Reading a nanobody interface with YdaF, one mutant at a time

Target, the putative ribosomal N-acetyltransferase YdaF from Corynebacterium: MSVLLPDGTSVRLRPLRRKDGPQWCQLRILNEPFLRPVEPTLRGDWADSHTLWQWWQYYNQLRRSAKEGSTVALVIEVDGSFAGQLTLGNIQRGTAAECWLGYWVDAACTGRGVATAACALGTDYAFATLGLHRVTATYLPSNPASGKVLHRNGYREEGYLRGNLHIDGAWRDHYLVAQVAGEYGSTCVARLRRLGFVR

Starting nanobody: EVQLLESGGGEVQPGGSLRLSCAASGFTFDVHMSSWYRQAPGKQREWVSVIAKSGKIWYAESVKGRFTISRDNAKNTLYLQMSSLRAEDTAVYYCARYYRRRGRPPIISWGQGTLVTVKP

The two are predicted to dock like this:
């Protein structure tokens, strides 16, 4: 599943693979300045949590969660190159029929609409392919760029979570946003296309 | 090929200041990020500061308020002004240049490093 940005840049989601480890580790390490301030607290050095050994443990956990149907981990590709990850997690069925959405994008790709397009593709995947009713996400008040991505994709504010997660050494508040299946009568990608954010 | 050469390292007393420079030579086009890293003896290399192409700047928490990154794009030179130096700042400091290519893994180029020693 893919789209083209107005400048012709390709944005694609594909399954995360075991062989993605070297690129995943490299990008995570290079992007520490941008990721660590908004991600759950790691003890110790960032690099120690992003070795190939740590990747193997992480990938095995994701594979197990995918077999259980509780997680979908996707690579964000920009012009055919590994550029980030989009995760649909805590996938629930039955009366909840929901998941959360999280993503990160290589800082070299920011400011070009990549995150907005990837979020649209991931949201549409959750509704159309997974058949979920609701997708949620959270973002820090100090990270308004993430809020802009979510808002542009039609996510609406549902709450403010006090002391929600331990982020980079402290308990942090988050905004809670969500989108409900059928809320807009069209896909996220279709709405972005109509607004000129994708082709 | 871009080559990076750091300079300005040396020995300094606690509370002292140093200014590091990193000169780039060879072809240098759009650079997505320029950064300083450091590596203390027996430790992993860690990031210190980053300046993006846009001019946006980030600092590691351990140096925030004490170090200032800057660049002169016309001279293709990156700077790190260090003040209020502490013993734990003792390390080899590396500059790095990072950019993405279409359809290829990102490229990072490293300098050879310059030693900063803060006396106990």
């Amino acid at each position: 599943m893919s789209v083209l940005l107005p400048d012709g840049t390709s944005v694609r989601l594909r399954p995360l693979r075991r062989k993605d480890g070297p690129q995943w580790c490299q990008l995570r390490i290079l992007n520490e300045p941008f990721l660590r301030p908004v991600e759950p607290t790691l003890r110790g050095d960032w690099a120690d949590s992003h070795t190939l050994w740590q990747w193997w443990q992480y990938y095995n956990q994701l594979r197990r969660s995918a077999k259980e149907g509780s997680t979908v981990a996707l690579v964000i590709e920009v012009d055919g190159s590994f550029a980030g990850q989009l995760t649909l997690g805590n996938i629930q069925r039955g009366t909840a029929a929901e998941c959360w959405l999280g993503y990160w994008v290589d800082a070299a790709c920011t400011g070009r609409g990549v995150a907005t397009a990837a979020c649209a593709l991931g949201t549409d995947y959750a509704f159309a392919t997974l058949g979920l009713h609701r997708v949620t996400a959270t973002y820090l008040p100090s990270n308004p760029a993430s809020g802009k991505v979510l808002h542009r994709n039609g996510y609406r504010e549902e709450g403010y979570l006090r002391g929600n997660l331990h982020i980079d050494g402290a308990w942090r508040d988050h905004y809670l946003v969500a989108q409900v299946a059928g809320e807009y009568g069209s896909t996220c990608v279709a709405r972005l296309r109509r607004l000129g954010f994708v082709r | 090929e871009v080559q990076l050469l750091e300079s300005g390292g040396g020995e300094v007393q606690p509370g002292g200041s140093l200014r590091l420079s990193c000169a780039a030579s060879g072809f240098t086009f759009d650079v997505h990020m320029s950064s300083w890293y450091r590596q203390a003896p027996g430790k992993q290399r860690e990031w210190v500061s980053v300046i993006a192409k846009s001019g946006k700047i980030w600092y590691a928490e351990s140096v925030k308020g004490r170090f200032t990154i800057s660049r002169d794009n016309a001279k293709n030179t990156l700077y790190l002004q260090m003040s209020s130096l502490r013993a734990e700042d003792t390390a080899v400091y590396y500059c790095a240049r990072y950019y993405r290519r279409r359809g290829r893994p990102p490229i990072i180029s490293w300098g050879q490093g310059t030693l900063v020693t803060v006396k106990p």

The site on YdaF includes a largely hydrophobic helical stretch (Leu27, Leu30, Pro33, Phe34), a helical patch of small residues (Ala107 to Cys109), a strand (Ser81 to Ala83) and two acidic loop residues, Asp79 and Asp106. All structures and changes in binding are computed, and none is confirmed by measurement.

Each mutant is built from and compared with the reference, the best design so far. Mutations are always in the nanobody, which is numbered sequentially rather than by an antibody scheme.

1. Problem: What does His32→Trp in CDR1 do? Solution: Predicted binding is weaker. His32 rests against target Ala108, whereas the mutant has no reliable placement. The larger indole may not fit beside this helix.

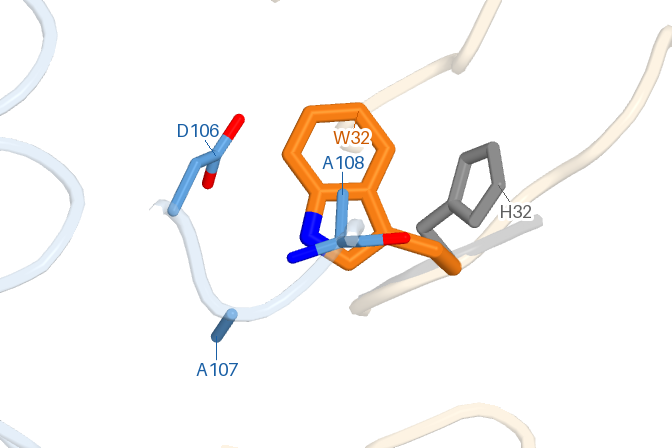
His32→Trp overlaid on the reference pose near target Asp106, Ala107 and Ala108, with the old side chain gray, the new one orange and target residues blue. These views use one predicted model apiece and draw its polar contacts as dashes; only those that persist from model to model count as bonds in the text.

2. Problem: How does Trp58→Tyr in CDR2 fare? Solution: Computed binding is about the same, and the reference stays. Either aromatic ring lies against target Pro33 and Phe34, so the smaller one seems adequate here, although binder Met33 loses its contact with target Ala107.

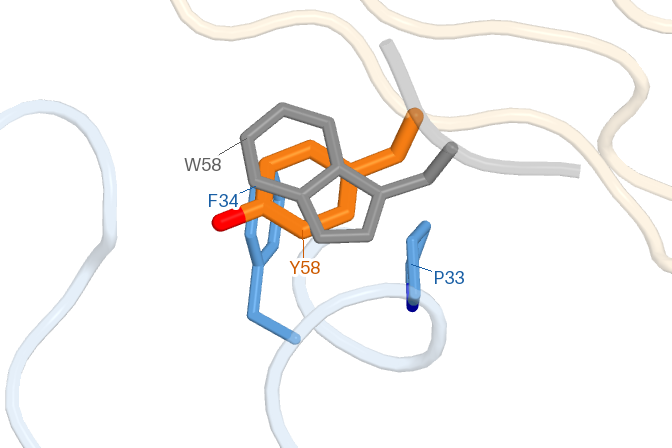
Trp58→Tyr beside target Pro33 and Phe34.

3. Problem: What follows from Pro106→Trp in CDR3? Solution: Computed binding goes down. Proline sits against target Leu27, and with tryptophan the complex becomes uncertain. Added bulk or the loss of proline's backbone restraint could be responsible.

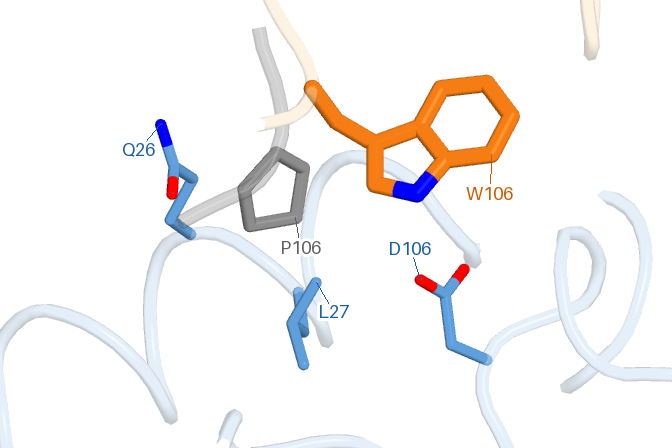
Pro106→Trp overlaid on the reference pose near target Gln26, Leu27 and Asp106.

4. Problem: What about Pro106→Lys at the same position? Solution: Predicted binding is again weaker, with no dependable replacement for the contact with target Leu27. Since both an aromatic and a flexible, charged side chain do worse, proline's compact ring may help shape the loop.

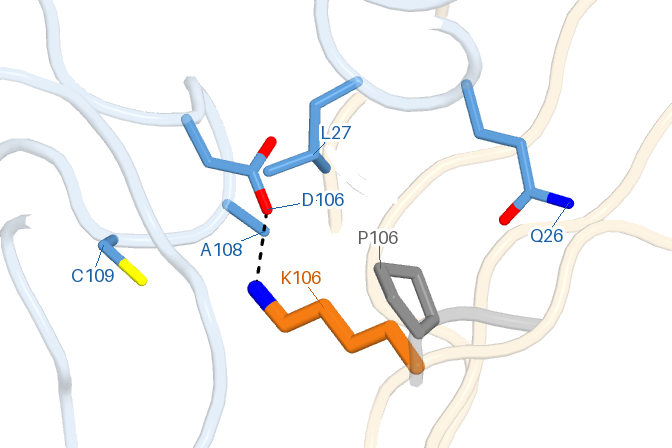
Pro106→Lys near target Gln26, Leu27, Asp106, Ala108 and Cys109.

5. Problem: How does Arg104→Leu in CDR3 compare? Solution: Computed binding goes up, and this mutant becomes the reference. Both residues hydrogen-bond to target Ser81 through their backbone, which needs no particular side chain. Elsewhere, binder Trp58 loses touch with target Pro33. These contacts do not explain the gain.

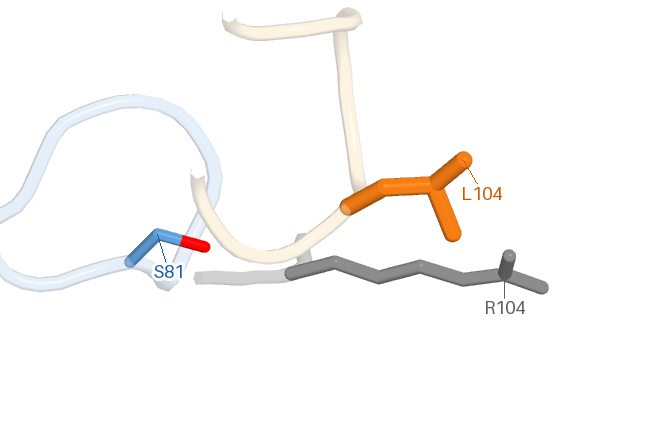
Arg104→Leu beside target Ser81.

6. Problem: With Leu104 in place, what does Trp58→Tyr do? Solution: Predicted binding is much weaker. Trp58 leans on target Phe34 in this reference, and the tyrosine mutant cannot be placed with confidence. The same mutation is neutral in mutant 2, so its effect appears to depend on the surrounding sequence.

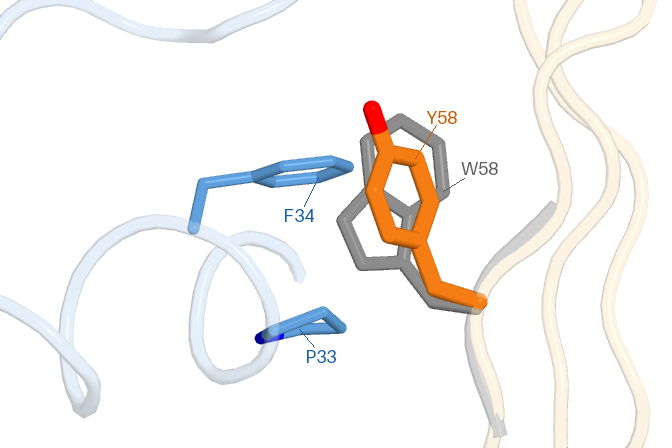
Trp58→Tyr overlaid on the reference pose beside target Pro33 and Phe34.

7. Problem: What comes of Arg100→Thr + Arg102→Tyr in CDR3? Solution: Computed binding drops sharply. Arg100 forms a salt bridge with target Asp106, hydrogen-bonds to the Phe82 backbone and lies against Ala83, Ala108 and Cys109. Arg102 pairs with target Asp79. The mutant has no clear binding geometry, plausibly because both acids lose their positive partners, but the two effects cannot be separated.

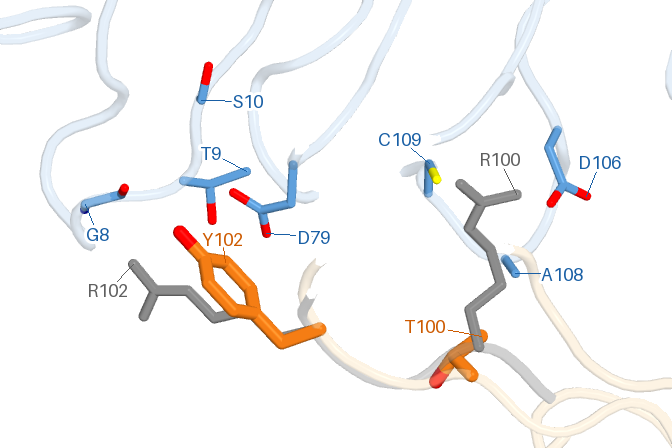
Arg100→Thr + Arg102→Tyr overlaid on the reference pose near target Gly8, Asp79, Asp106, Ala108 and Cys109.

8. Problem: How does His32→Phe in CDR1 turn out? Solution: Predicted binding is far weaker. Histidine's contact with target Ala108 gives way to an uncertain complex. Phenylalanine is only somewhat larger but lacks ring nitrogens, so polarity may matter as well as size.

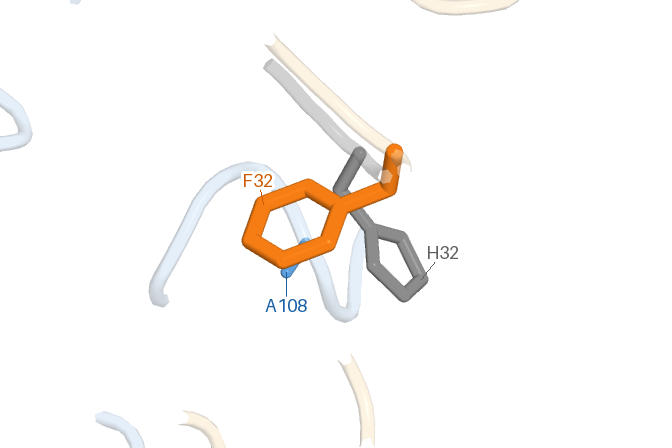
His32→Phe overlaid on the reference pose beside target Ala108.

9. Problem: What is the effect of Met33→Ile + Leu104→Ser, in CDR1 and CDR3? Solution: Computed binding holds roughly level, and neither mutation is kept. Isoleucine preserves methionine's hydrophobic contact with target Phe34, and serine retains the backbone hydrogen bond to target Ser81. Binder Val50 gains contact with target Pro33 and Phe34 while binder Tyr98 leaves target Leu27, changes that may offset each other.

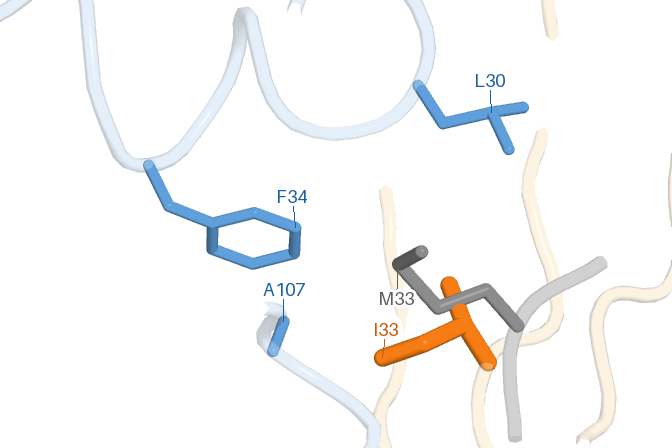
Met33→Ile near target Leu30, Phe34 and Ala107.

10. Problem: Where does Gly103→Ala + Leu104→Arg in CDR3 lead? Solution: Computed binding goes down. In the reference, Gly103 grazes target Asp79 and the Leu104 backbone bonds to target Ser81; the mutant's contacts are uncertain. Restoring arginine reverses mutant 5 and could explain the loss without any contribution from alanine.

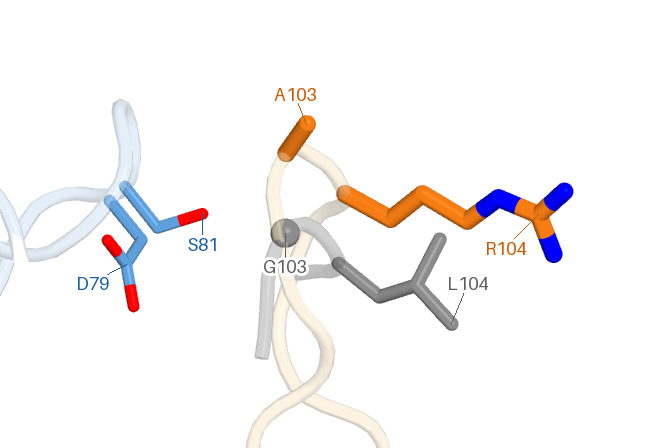
Gly103→Ala + Leu104→Arg near target Asp79 and Ser81.

11. Problem: And Gly103→Ser + Leu104→Ser? Solution: Predicted binding is much weaker, and the loop has no trustworthy position beside target Asp79 and Ser81. Ser104 is tolerated in mutant 9, so suspicion falls on position 103, where the turn may need glycine's backbone freedom. No mutant tests that position alone.

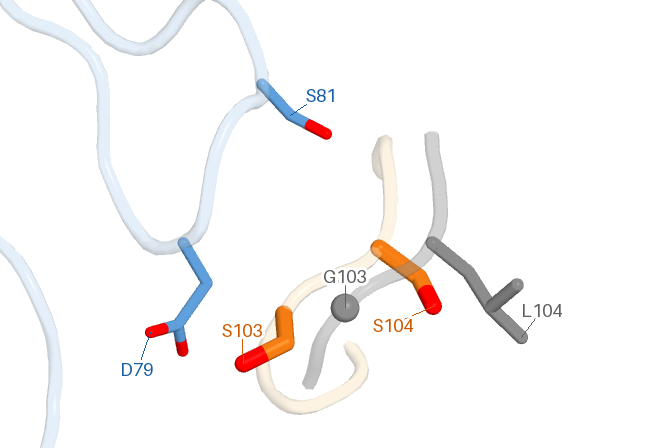
Gly103→Ser + Leu104→Ser overlaid on the reference pose near target Asp79 and Ser81.

12. Problem: What does Arg100→Ile in CDR3 do by itself? Solution: Computed binding falls steeply, and no convincing complex emerges. Isoleucine is hydrophobic but can supply neither the salt bridge to target Asp106 nor a side-chain hydrogen bond to the Phe82 backbone. Arginine's reach and charged tip probably both matter.

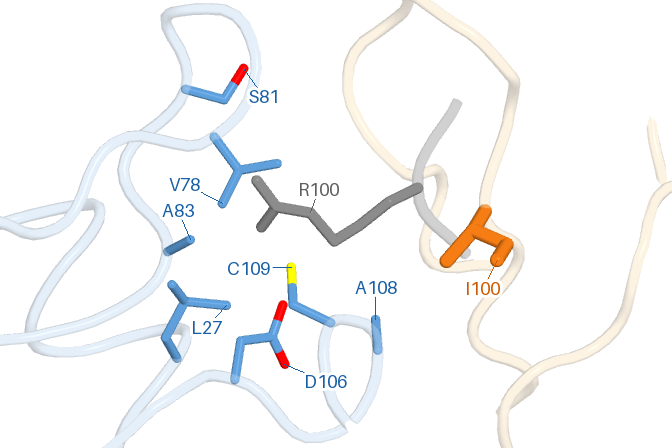
Arg100→Ile among target Val78, Ser81, Ala83, Asp106, Ala108 and Cys109.

13. Problem: How does Arg100→Leu + Pro106→Ser in CDR3 perform? Solution: Predicted binding is far weaker, with the binding mode unresolved. Leucine cannot pair with target Asp106, and serine replaces a proline that brushes target Gln23, Leu27 and Ser81. Single mutations at both positions are unfavorable, so either change may contribute.

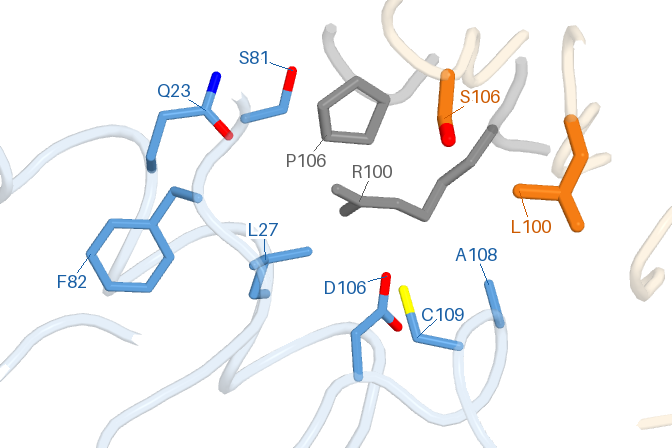
Arg100→Leu + Pro106→Ser overlaid on the reference pose near target Gln23, Leu27, Ser81, Phe82 and Asp106.

14. Problem: What happens with His32→Leu in CDR1? Solution: Computed binding goes down a long way. Histidine meets target Ala108, but leucine's partners cannot be assigned. Bulk alone cannot explain all three replacements, which suggests that histidine's shape or polarity suits this spot, although no hydrogen bond is seen.

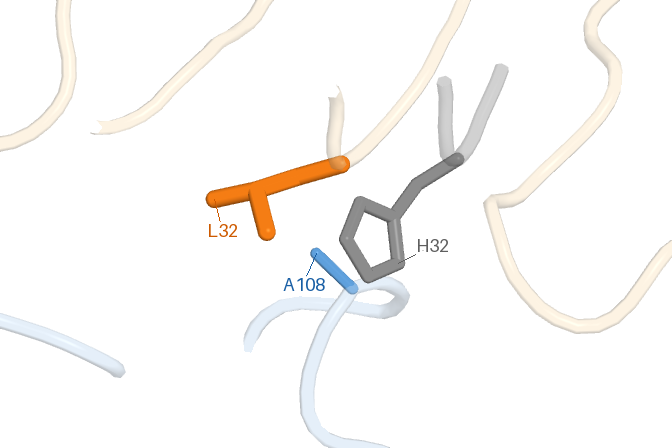
His32→Leu beside target Ala108.

15. Problem: What results from Ala52→Leu in CDR2? Solution: Predicted binding is much stronger, making this the new reference. Alanine has no consistent target contact, whereas leucine just reaches target Phe34 and Ala107. Binder Val50 also settles against target Pro33 and Phe34. The longer hydrophobic side chain probably fills space between the two helical patches.

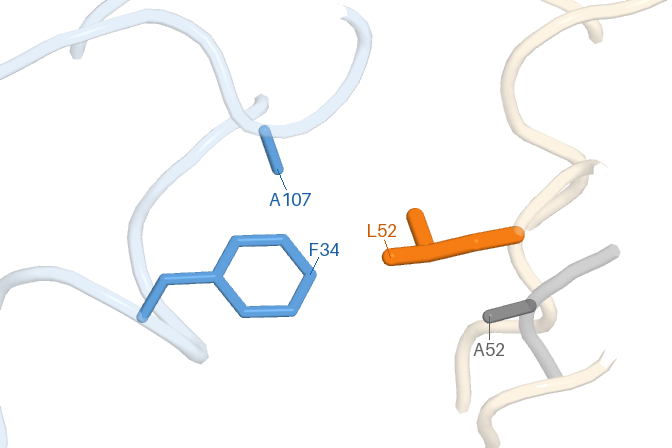
Ala52→Leu near target Phe34 and Ala107.

16. Problem: How does Trp58→Lys + Ile108→Val, in CDR2 and CDR3, fare? Solution: Computed binding goes up, and both mutations enter the reference. Where tryptophan contacts target Phe34, lysine lies along Pro33 and Phe34 and hydrogen-bonds to the Pro33 backbone, as suits a hydrocarbon chain with an amine tip. Valine keeps isoleucine's contact with target Leu30 and adds Gln26. Binder Met33 and Lys56 also gain contacts with target Leu30 and Phe34, respectively. Neither mutation can be credited alone.

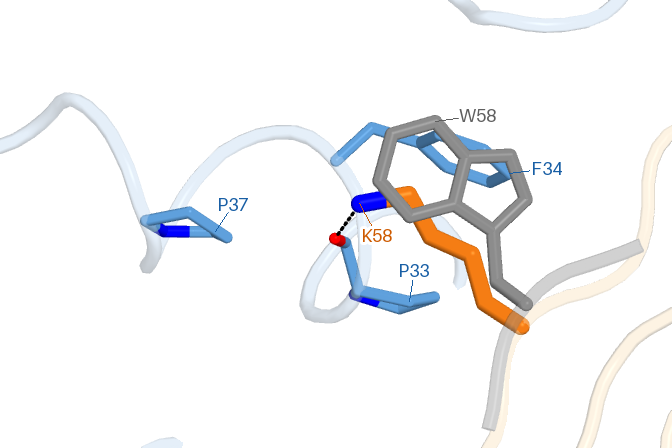
Trp58→Lys near target Pro33, Phe34 and Pro37.

17. Problem: What does Lys58→Tyr in CDR2 do? Solution: Predicted binding is much weaker, so lysine stays. Tyrosine still meets target Phe34 but loses both the packing and the hydrogen bond at Pro33. Binder Met33 also parts from target Leu30, and binder Val50 from target Pro33 and Phe34, suggesting that the rigid ring unsettles its neighbors.

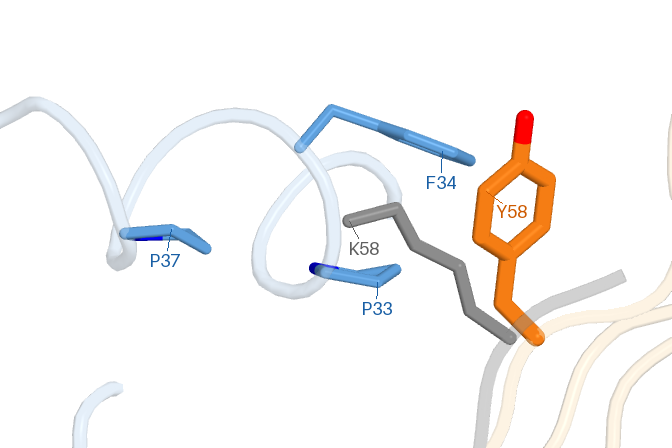
Lys58→Tyr near target Pro33, Phe34 and Pro37.

The best design is mutant 16, carrying Ala52→Leu + Trp58→Lys + Arg104→Leu + Ile108→Val. Its predicted binding is far stronger than the starting nanobody's, and its interface is modelled with confidence.

Final sequence: EVQLLESGGGEVQPGGSLRLSCAASGFTFDVHMSSWYRQAPGKQREWVSVILKSGKIKYAESVKGRFTISRDNAKNTLYLQMSSLRAEDTAVYYCARYYRRRGLPPIVSWGQGTLVTVKP

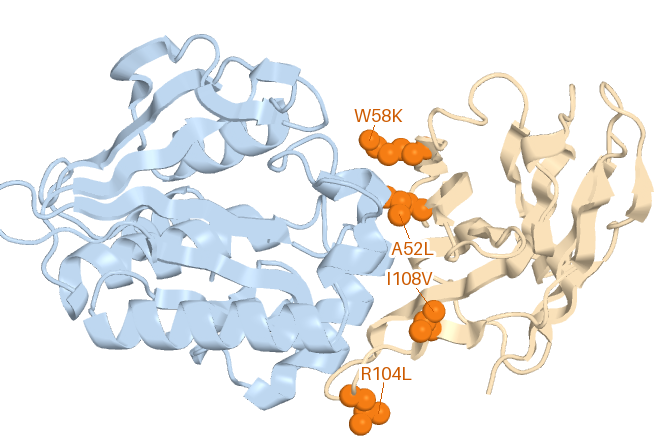
The whole final complex, with the target pale blue, the binder pale orange and side chains that differ from the start as orange spheres.

Against YdaF's acidic loops, the predictions favor arginines in CDR3. Binder Arg100 has the clearest support: it pairs with target Asp106 and bonds to the backbone of Ser81 and Phe82. Binder Arg102 and Gly103 engage target Asp79, though neither is tested alone.

Around target Pro33 and Phe34, they favor hydrophobic coverage, especially binder Leu52, alongside the unvaried Trp47 and Val50. Lys58 adds a backbone hydrogen bond there and is favored together with a compact Val108 against target Leu30. Binder Tyr98, also unvaried, spans target Leu30 and Asp106. Leucine is preferred to arginine at binder position 104, for reasons the contacts leave open.

In the binder, the predictions argue against hydrophobic replacements for His32, shorter uncharged residues at 100, large side chains in place of Pro106, tyrosine at 58 and, less certainly, any departure from Gly103.